# Side-chain substitutions in a minibinder against a DUF4279 protein

The target is a DUF4279 domain-containing protein from Oxalobacteraceae. At the outset, an 89-residue helical minibinder lies against a site made of β-strands and their flanking loops.

Target sequence: MSHVRASLKRKLSRLHKRQERVSTEKLVRHTSPFFEYDASFRIFGAGKFHDEMNAVTGLVPTKLGLAGEPRFPRSTLLHKQDVWTLSSPLGYHVPLDDHVDWLLETLTPHADFLTGVIAQAGSADLCLGCLSEVPYPMIATGKSTTELIKRFDLELMFNFTCV

Starting binder: MKTWSELSELRKKLVIKVLRKPFEKRYGLSDEEFDELKEEDPEEMDELFAEMFDEHPDELNEILDAHFKGGLSEEDLVEMVEEVIEASE

This is the structural model for those sequences.
């Protein structure tokens, strides 16, 4: 029994080392990349307008923050700027362009008002998020991204995380 | 917010990456012992991560969301996670 157990342990150790190398290559080559996507429209420096923005648009922002407030309870990390964020409510598994399409459709009725706020308060961006199982993620953007950026004069931010 | 078991596989992989050092500190593991646990007993590792994550699910979920929605730097993400975990000890 101990002889068989020791032999099996050596065999499993060799398989483990071989699988480790092959599994890494297979993950890059054979598993289709699993991607999770998000898209967020963000206005910075508009804290004094946040109540008016909510009331006029009827939108419920996904996140609100004021400069100098803790990012989390009991955190020493503070918000550096006022922020008003509207994020796509779609599941992370849907294509990135669907998230952006939702933002464009939702924000377009309020474009005159929101661009006025941005002009007075500071800046705005479109933040595109990707969580990737592969070390070389690829993000492609479509016409809705271009239209949204042009309509609101947005900066574009990408946030890539590879796991 | 979401508990550990409600996270996607990709989200779990992200949390494992971000929480690895706090996890090793909590359970007294070296990097090598963590890698051994991951390979030899992934179910035990999953249960221990569930225990650690579910002590602060609201805070940790909000930090993860802030990373994707607000573009937190990796340094800020790690620092915020460490603050949450250490505040409970």

All structures and outcomes here come from prediction rather than measurement. Each design substitutes binder residues in the baseline, the best binder so far, and only improvements carry forward.

## The central strands and flanking loops

The first design combines S8N and E62D. Binder Ser8 hydrogen-bonds to target Glu36, while binder Glu62 salt-bridges target Lys63 and rests against Phe72. Where these substitutions are made, predicted affinity is about the same. Asn8 keeps the hydrogen bond, and the shorter Asp62 loses the salt bridge, which suggests that this bridge is dispensable.

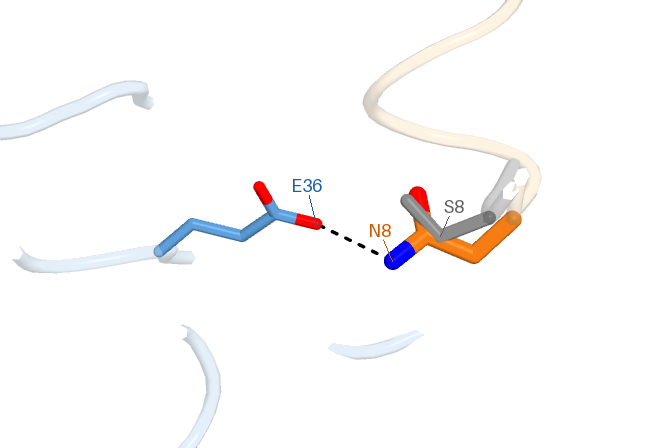
S8N beside target Glu36, with the old side chain in gray, the new one in orange and the target in blue. These views use one predicted model apiece and draw its polar contacts as dashes; a bond that most other predictions lack is treated as absent in the text.

K13M and F68V replace a lysine that pairs with target Glu133 and a phenylalanine that lies against target Cys130 and Leu131. This variant is predicted to perform worse than the baseline. It cannot be placed reliably on the target, so lost charge pairing and reduced bulk are only possible explanations.

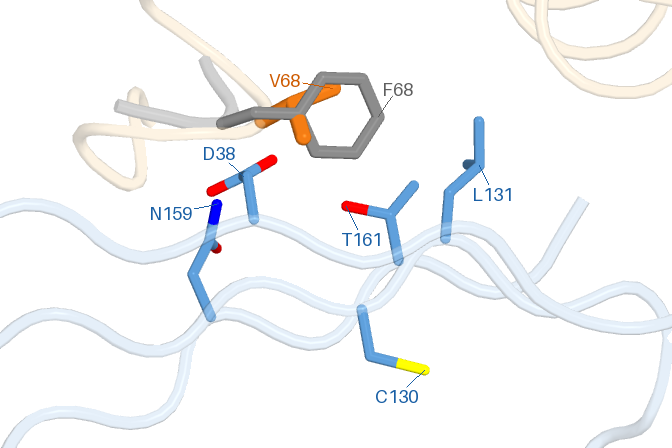
F68V near target Asp38, Cys130 and Leu131.

F68M changes the same phenylalanine, alongside H67N, whose histidine hydrogen-bonds to target Thr161 and, through its backbone, to Asn159. Were the binder to take on both, the expected result would be improved binding, and they enter the baseline. Asn67 keeps the backbone bond. Met68 retains the ring's contacts and also reaches target Glu36, Tyr37, Asp38 and Tyr92. A flexible hydrophobic chain may fit these strands better, although neither substitution is tested alone.

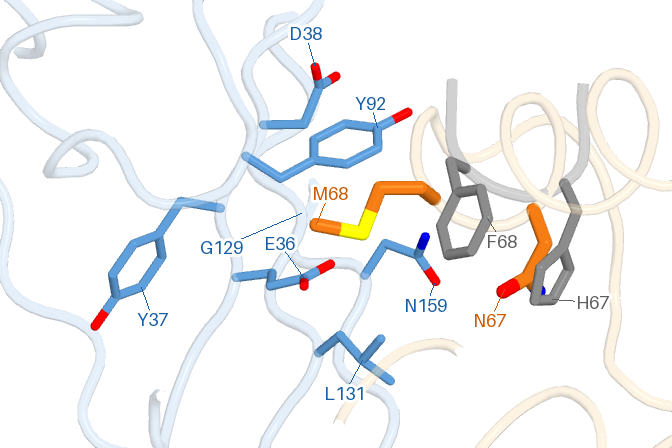
F68M and H67N among target Glu36, Tyr37, Asp38, Tyr92 and Asn159.

L72W enlarges a binder loop leucine that now touches target Phe72. The variant behaves as a compromised binder in the prediction. Trp72 lies against target Arg71 instead, and the salt bridge from binder Asp76 to that arginine disappears. The bulky indole probably crowds this junction.

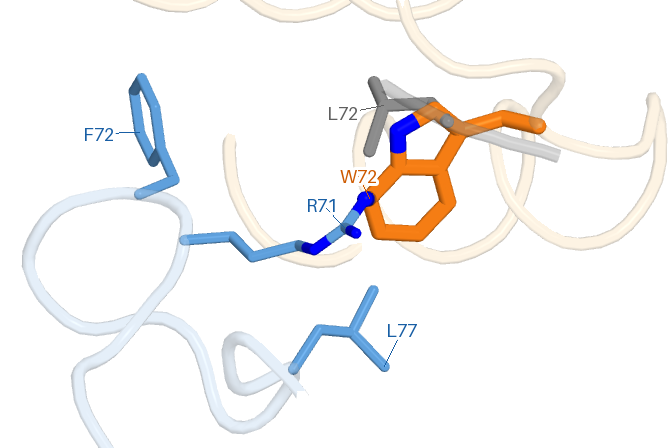
L72W beside target Arg71, Phe72 and Leu77.

The next design is built with L10F, G28I and D65M. Binder Leu10 nestles among target Phe35, Glu36, Leu131, Glu133 and Val163, the Gly28 backbone bonds to target Lys9, and Asp65 hydrogen-bonds to target Tyr92. The variant is predicted to be by far the weaker binder. No reliable complex emerges. Crowding by the ring, strain in the glycine loop or loss of the polar contact could each contribute.

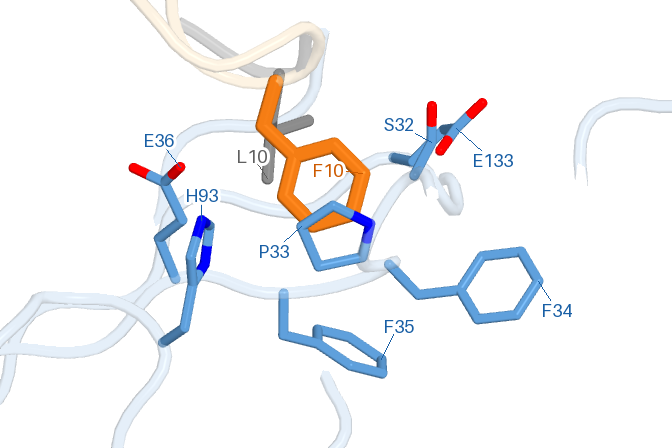
L10F overlaid on the baseline pose, near target Phe35, Glu36 and Glu133.

D76E lengthens a helix 5 aspartate that pairs with target Arg71 and touches Leu77. With this substitution, computed affinity climbs, and Glu76 joins the baseline. Its partners are unchanged, so the contacts alone do not explain the gain. The extra methylene may give the salt bridge better geometry.

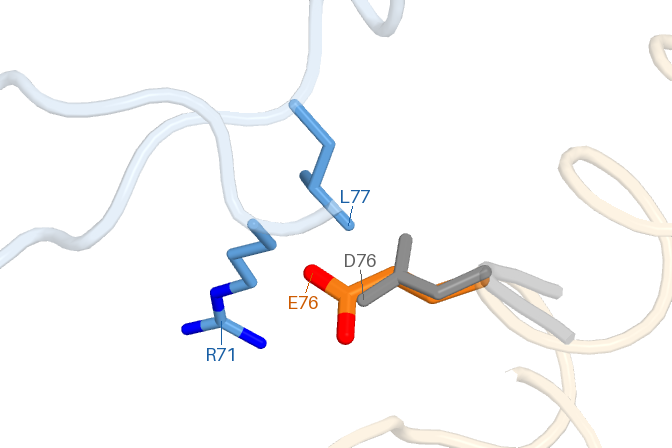
D76E with target Arg71 and Leu77.

R11Y, L14Q and E33V come together. Binder Arg11 salt-bridges target Glu36 and touches Tyr92, Leu14 covers target Leu131 and Val163, and Glu33 has no steady partner. The modelled variant performs worse than the baseline. Tyr11 gives up target Glu36, Gln14 gives up target Val163, and Val33 remains unengaged. Helix 1 plausibly depends on its charge pairing, its hydrophobic cover or both.

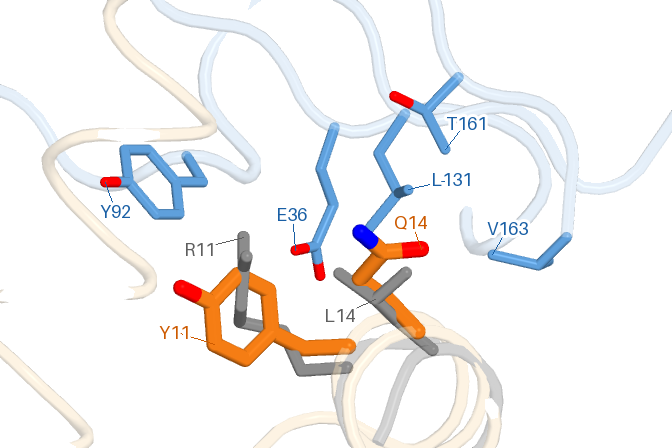
R11Y and L14Q facing target Glu36, Tyr92, Leu131 and Val163.

K69P removes a lysine that pairs with target Asp38 and touches Ser87, while E76D shortens the acid facing target Arg71. Were the binder to adopt both, a large loss of binding would be expected. The complex is no longer modelled with confidence. The reversion undoes a gain, but earlier Asp76 binders did dock, which casts suspicion on proline distorting the end of helix 4.

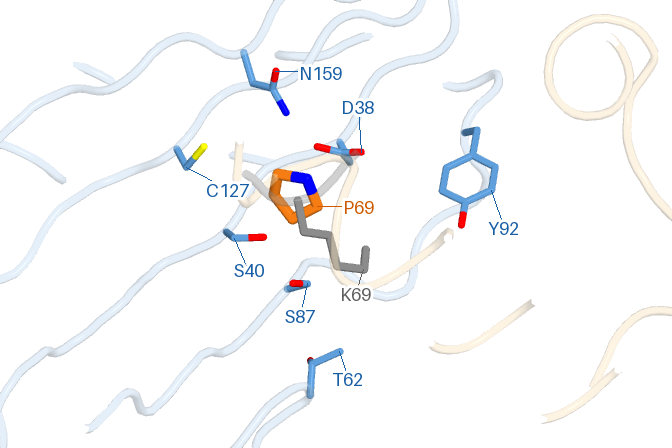
K69P near target Asp38, Thr62 and Ser87.

E33S changes the unengaged glutamate, and M80E replaces a methionine lying against target Phe72, Ser75 and Leu77. The variant behaves as an improved binder in the prediction and becomes the baseline. Glu80 preserves the packing and hydrogen-bonds to target Ser75, and binder Glu62 regains target Lys63. A polar tip seems to suit this loop, though Ser33, still without a partner, may contribute indirectly.

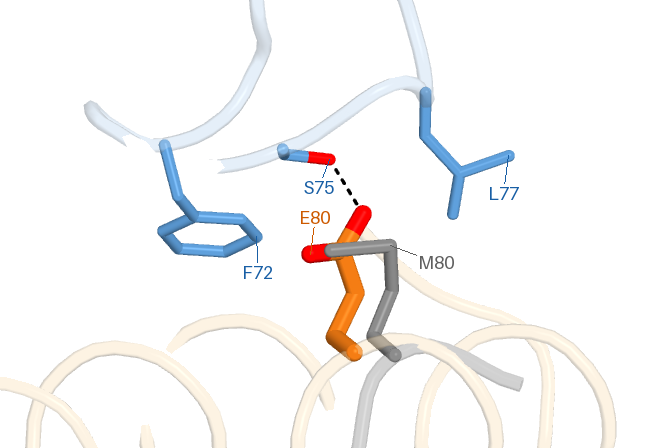
M80E against target Phe72, Ser75 and Leu77.

S33E, E40Y and K69Q are built into that baseline. Binder Ser33 and Glu40 lack steady contacts, whereas Lys69 pairs with target Asp38. This variant is the stronger predicted binder, and all three substitutions carry forward. Tyr40 lies along target Arg21, Val22 and Ser23, the restored Glu33 now salt-bridges target Lys9, and helix 1 gains contacts with target Met1 and Arg5. Gln69 keeps target Ser87 but forms no salt bridge. Wider engagement of the target's N-terminal region may outweigh that loss.

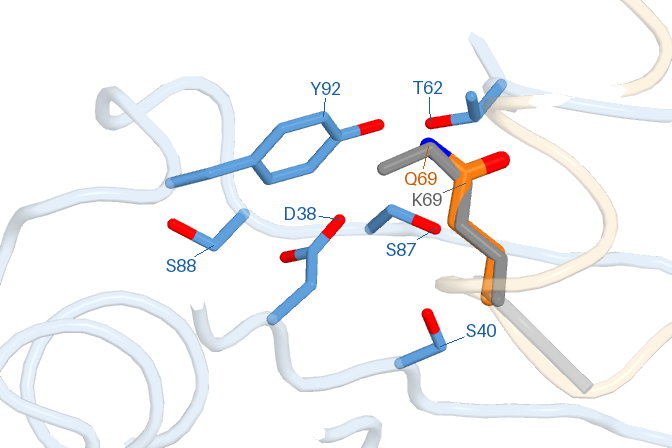
K69Q near target Asp38, Thr62 and Ser87.

## The target's N-terminal helix

K25S shortens a binder residue whose backbone hydrogen-bonds to target Arg5. Where it is made, predicted affinity is essentially preserved, and the baseline stands. Ser25 makes the same bond, as expected for a main-chain interaction.

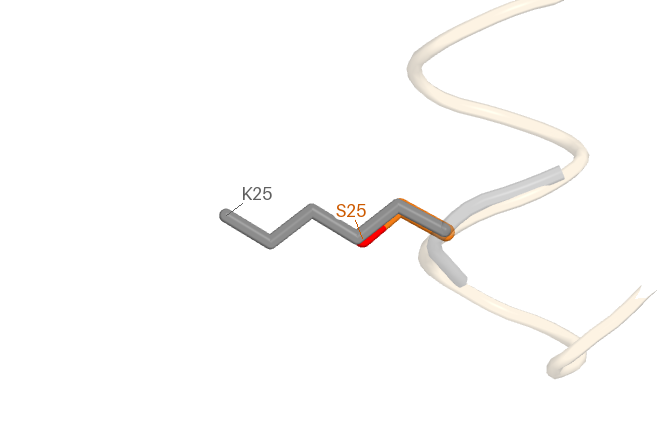
K25S, with no target residue near enough to be drawn.

E36D, L48A and L72Y alter separate patches. Binder Glu36 bonds to target His16 and Arg21, Leu48 touches target Leu8, and Leu72 meets target Phe72 and Asn159. The variant is predicted to perform worse than the baseline. Asp36 loses the salt bridge to target Arg21, Ala48 scarcely reaches target Leu8, and Tyr72 turns to target Arg71 and Leu77. Either shortened side chain may matter, and the tyrosine echoes the earlier tryptophan.

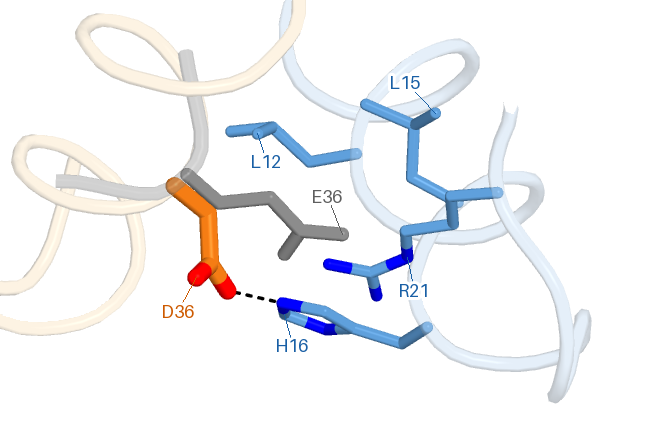
E36D near target Leu12, His16 and Arg21.

E33D and E59H replace glutamates that salt-bridge target Lys9 and Arg74, respectively, the former also touching target Leu12. Taking on both would bring a large predicted loss of binding. Asp33 keeps its bridge but loses its packing, while His59 abandons target Arg74 and only grazes Phe72. Contacts with target Met1, Arg5 and His16 also drop away, so both reach and charge may be involved.

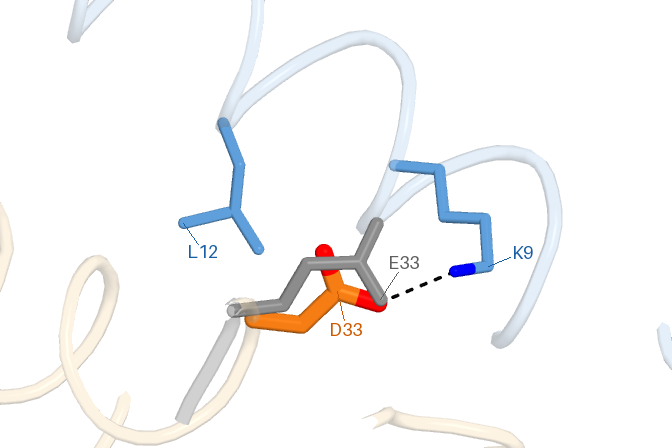
E33D beside target Lys9 and Leu12.

## Binder helix 4 and its neighbours

In E39F, D65N and A87I, the original glutamate skims target Val22 to Thr24, the aspartate bonds to target Tyr92, and the alanine touches target Arg74. The modelled variant behaves as a severely compromised binder. Asn65 and Ile87 keep their partners, and Phe39 finds none. Binder Tyr40 and Pro42 lose target Arg21 and Thr24, hinting at a disturbed patch, but the contacts do not fully explain so large a drop.

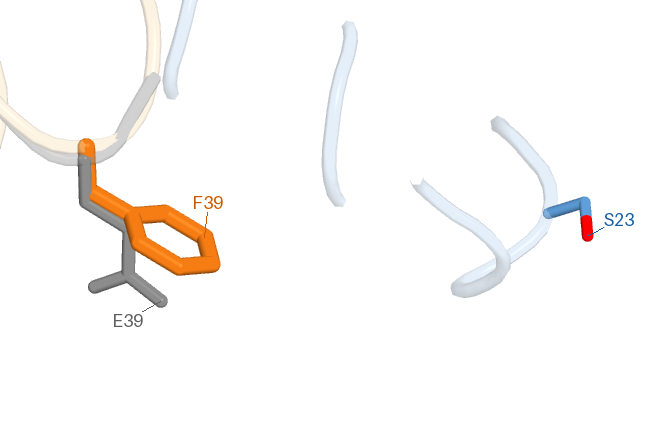
E39F near target Ser23.

The next design carries E33W, Y40L and D65P. The replaced residues contact target Lys9 and Leu12, the Arg21 to Ser23 stretch, and Tyr92, respectively. It is predicted to be much the weaker binder. The binder shifts position, with Trp33 against target Leu8 and Leu12, Leu40 against target Leu15, and Pro65 hardly reaching target Tyr92. New salt bridges to target Lys11 apparently cannot offset the lost contacts or a proline within helix 4.

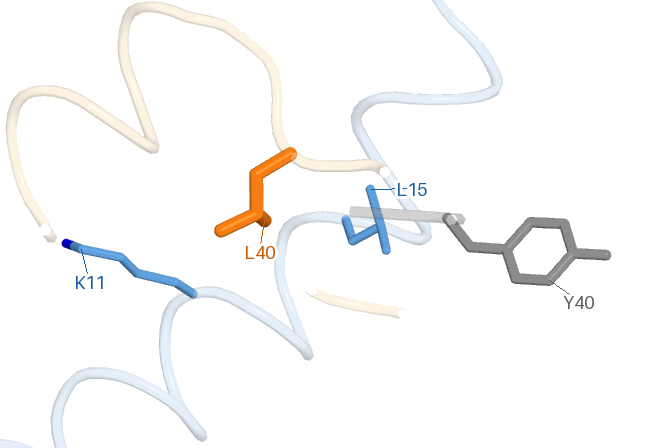
Y40L near target Lys11 and Leu15, with the old binder overlaid on the new pose.

H56F and N67F replace a histidine that brushes target Arg74 and an asparagine that now bonds to both target Asn159 and Thr161. Where they are made, computed affinity falls sharply. Phe56 has no steady partner, and Phe67 keeps the backbone bond but merely leans on target Thr161. The lost hydrogen bond may count, as may the loss of distant contacts with target Met1, Arg5 and Leu8.

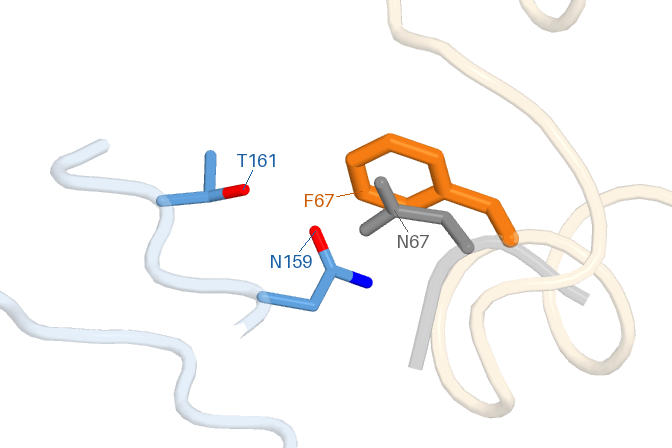
N67F beside target Asn159 and Thr161.

I63A and D65G trim an isoleucine touching target Phe72 and the aspartate bonded to target Tyr92. The variant is expected to perform worse than the baseline. Neither new residue holds a target contact, and binder Glu59 loses target Arg74. Glycine may also loosen helix 4.

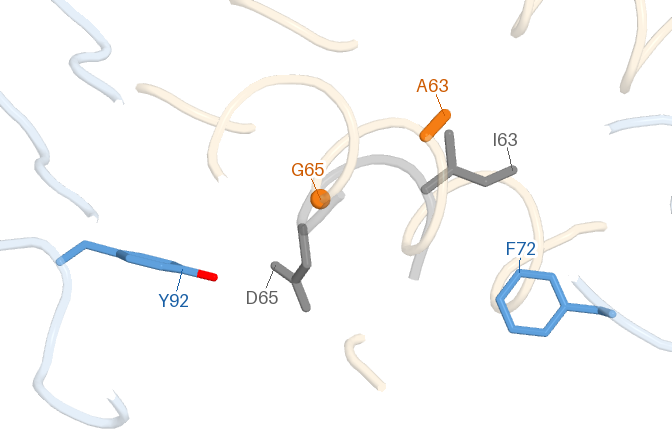
I63A and D65G opposite target Phe72 and Tyr92.

## The interface as a whole

The best design carries E40Y, H67N, F68M, K69Q, D76E and M80E. It is predicted to bind far better than the starting binder, with a confidently modelled interface.

Final binder: MKTWSELSELRKKLVIKVLRKPFEKRYGLSDEEFDELKEYDPEEMDELFAEMFDEHPDELNEILDANMQGGLSEEELVEEVEEVIEASE

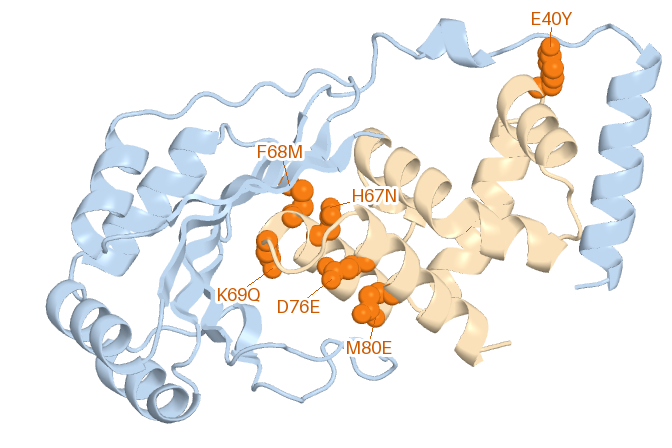
The final complex, with the target in pale blue, the binder in pale orange and the substituted side chains as orange spheres.

Over the target's strands, the predictions favor binder Asn67 paired with a flexible, hydrophobic Met68, with Asp65 bonding to target Tyr92. Helix 1 supplies aliphatic Leu10 and Leu14, together with basic Arg11 and Lys13 opposite target Glu36 and Glu133.

Along the target loop from Arg71 to Leu77, they favor long acidic side chains at binder positions 59, 76 and 80, with Ile63 and Leu72 against target Phe72. At the target's N-terminal region, they favor binder Glu33, Glu36, Tyr40 and Leu48. Only the Glu76 gain is isolated, so the other gains belong to combinations.

The predictions disfavor aromatic residues at binder position 72 and, less certainly, prolines in helix 4, large rings at positions 10, 39 and 67, and shorter acids at 33 and 36. Every design that replaces binder Asp65 fares worse, though always alongside other substitutions, so it is best retained.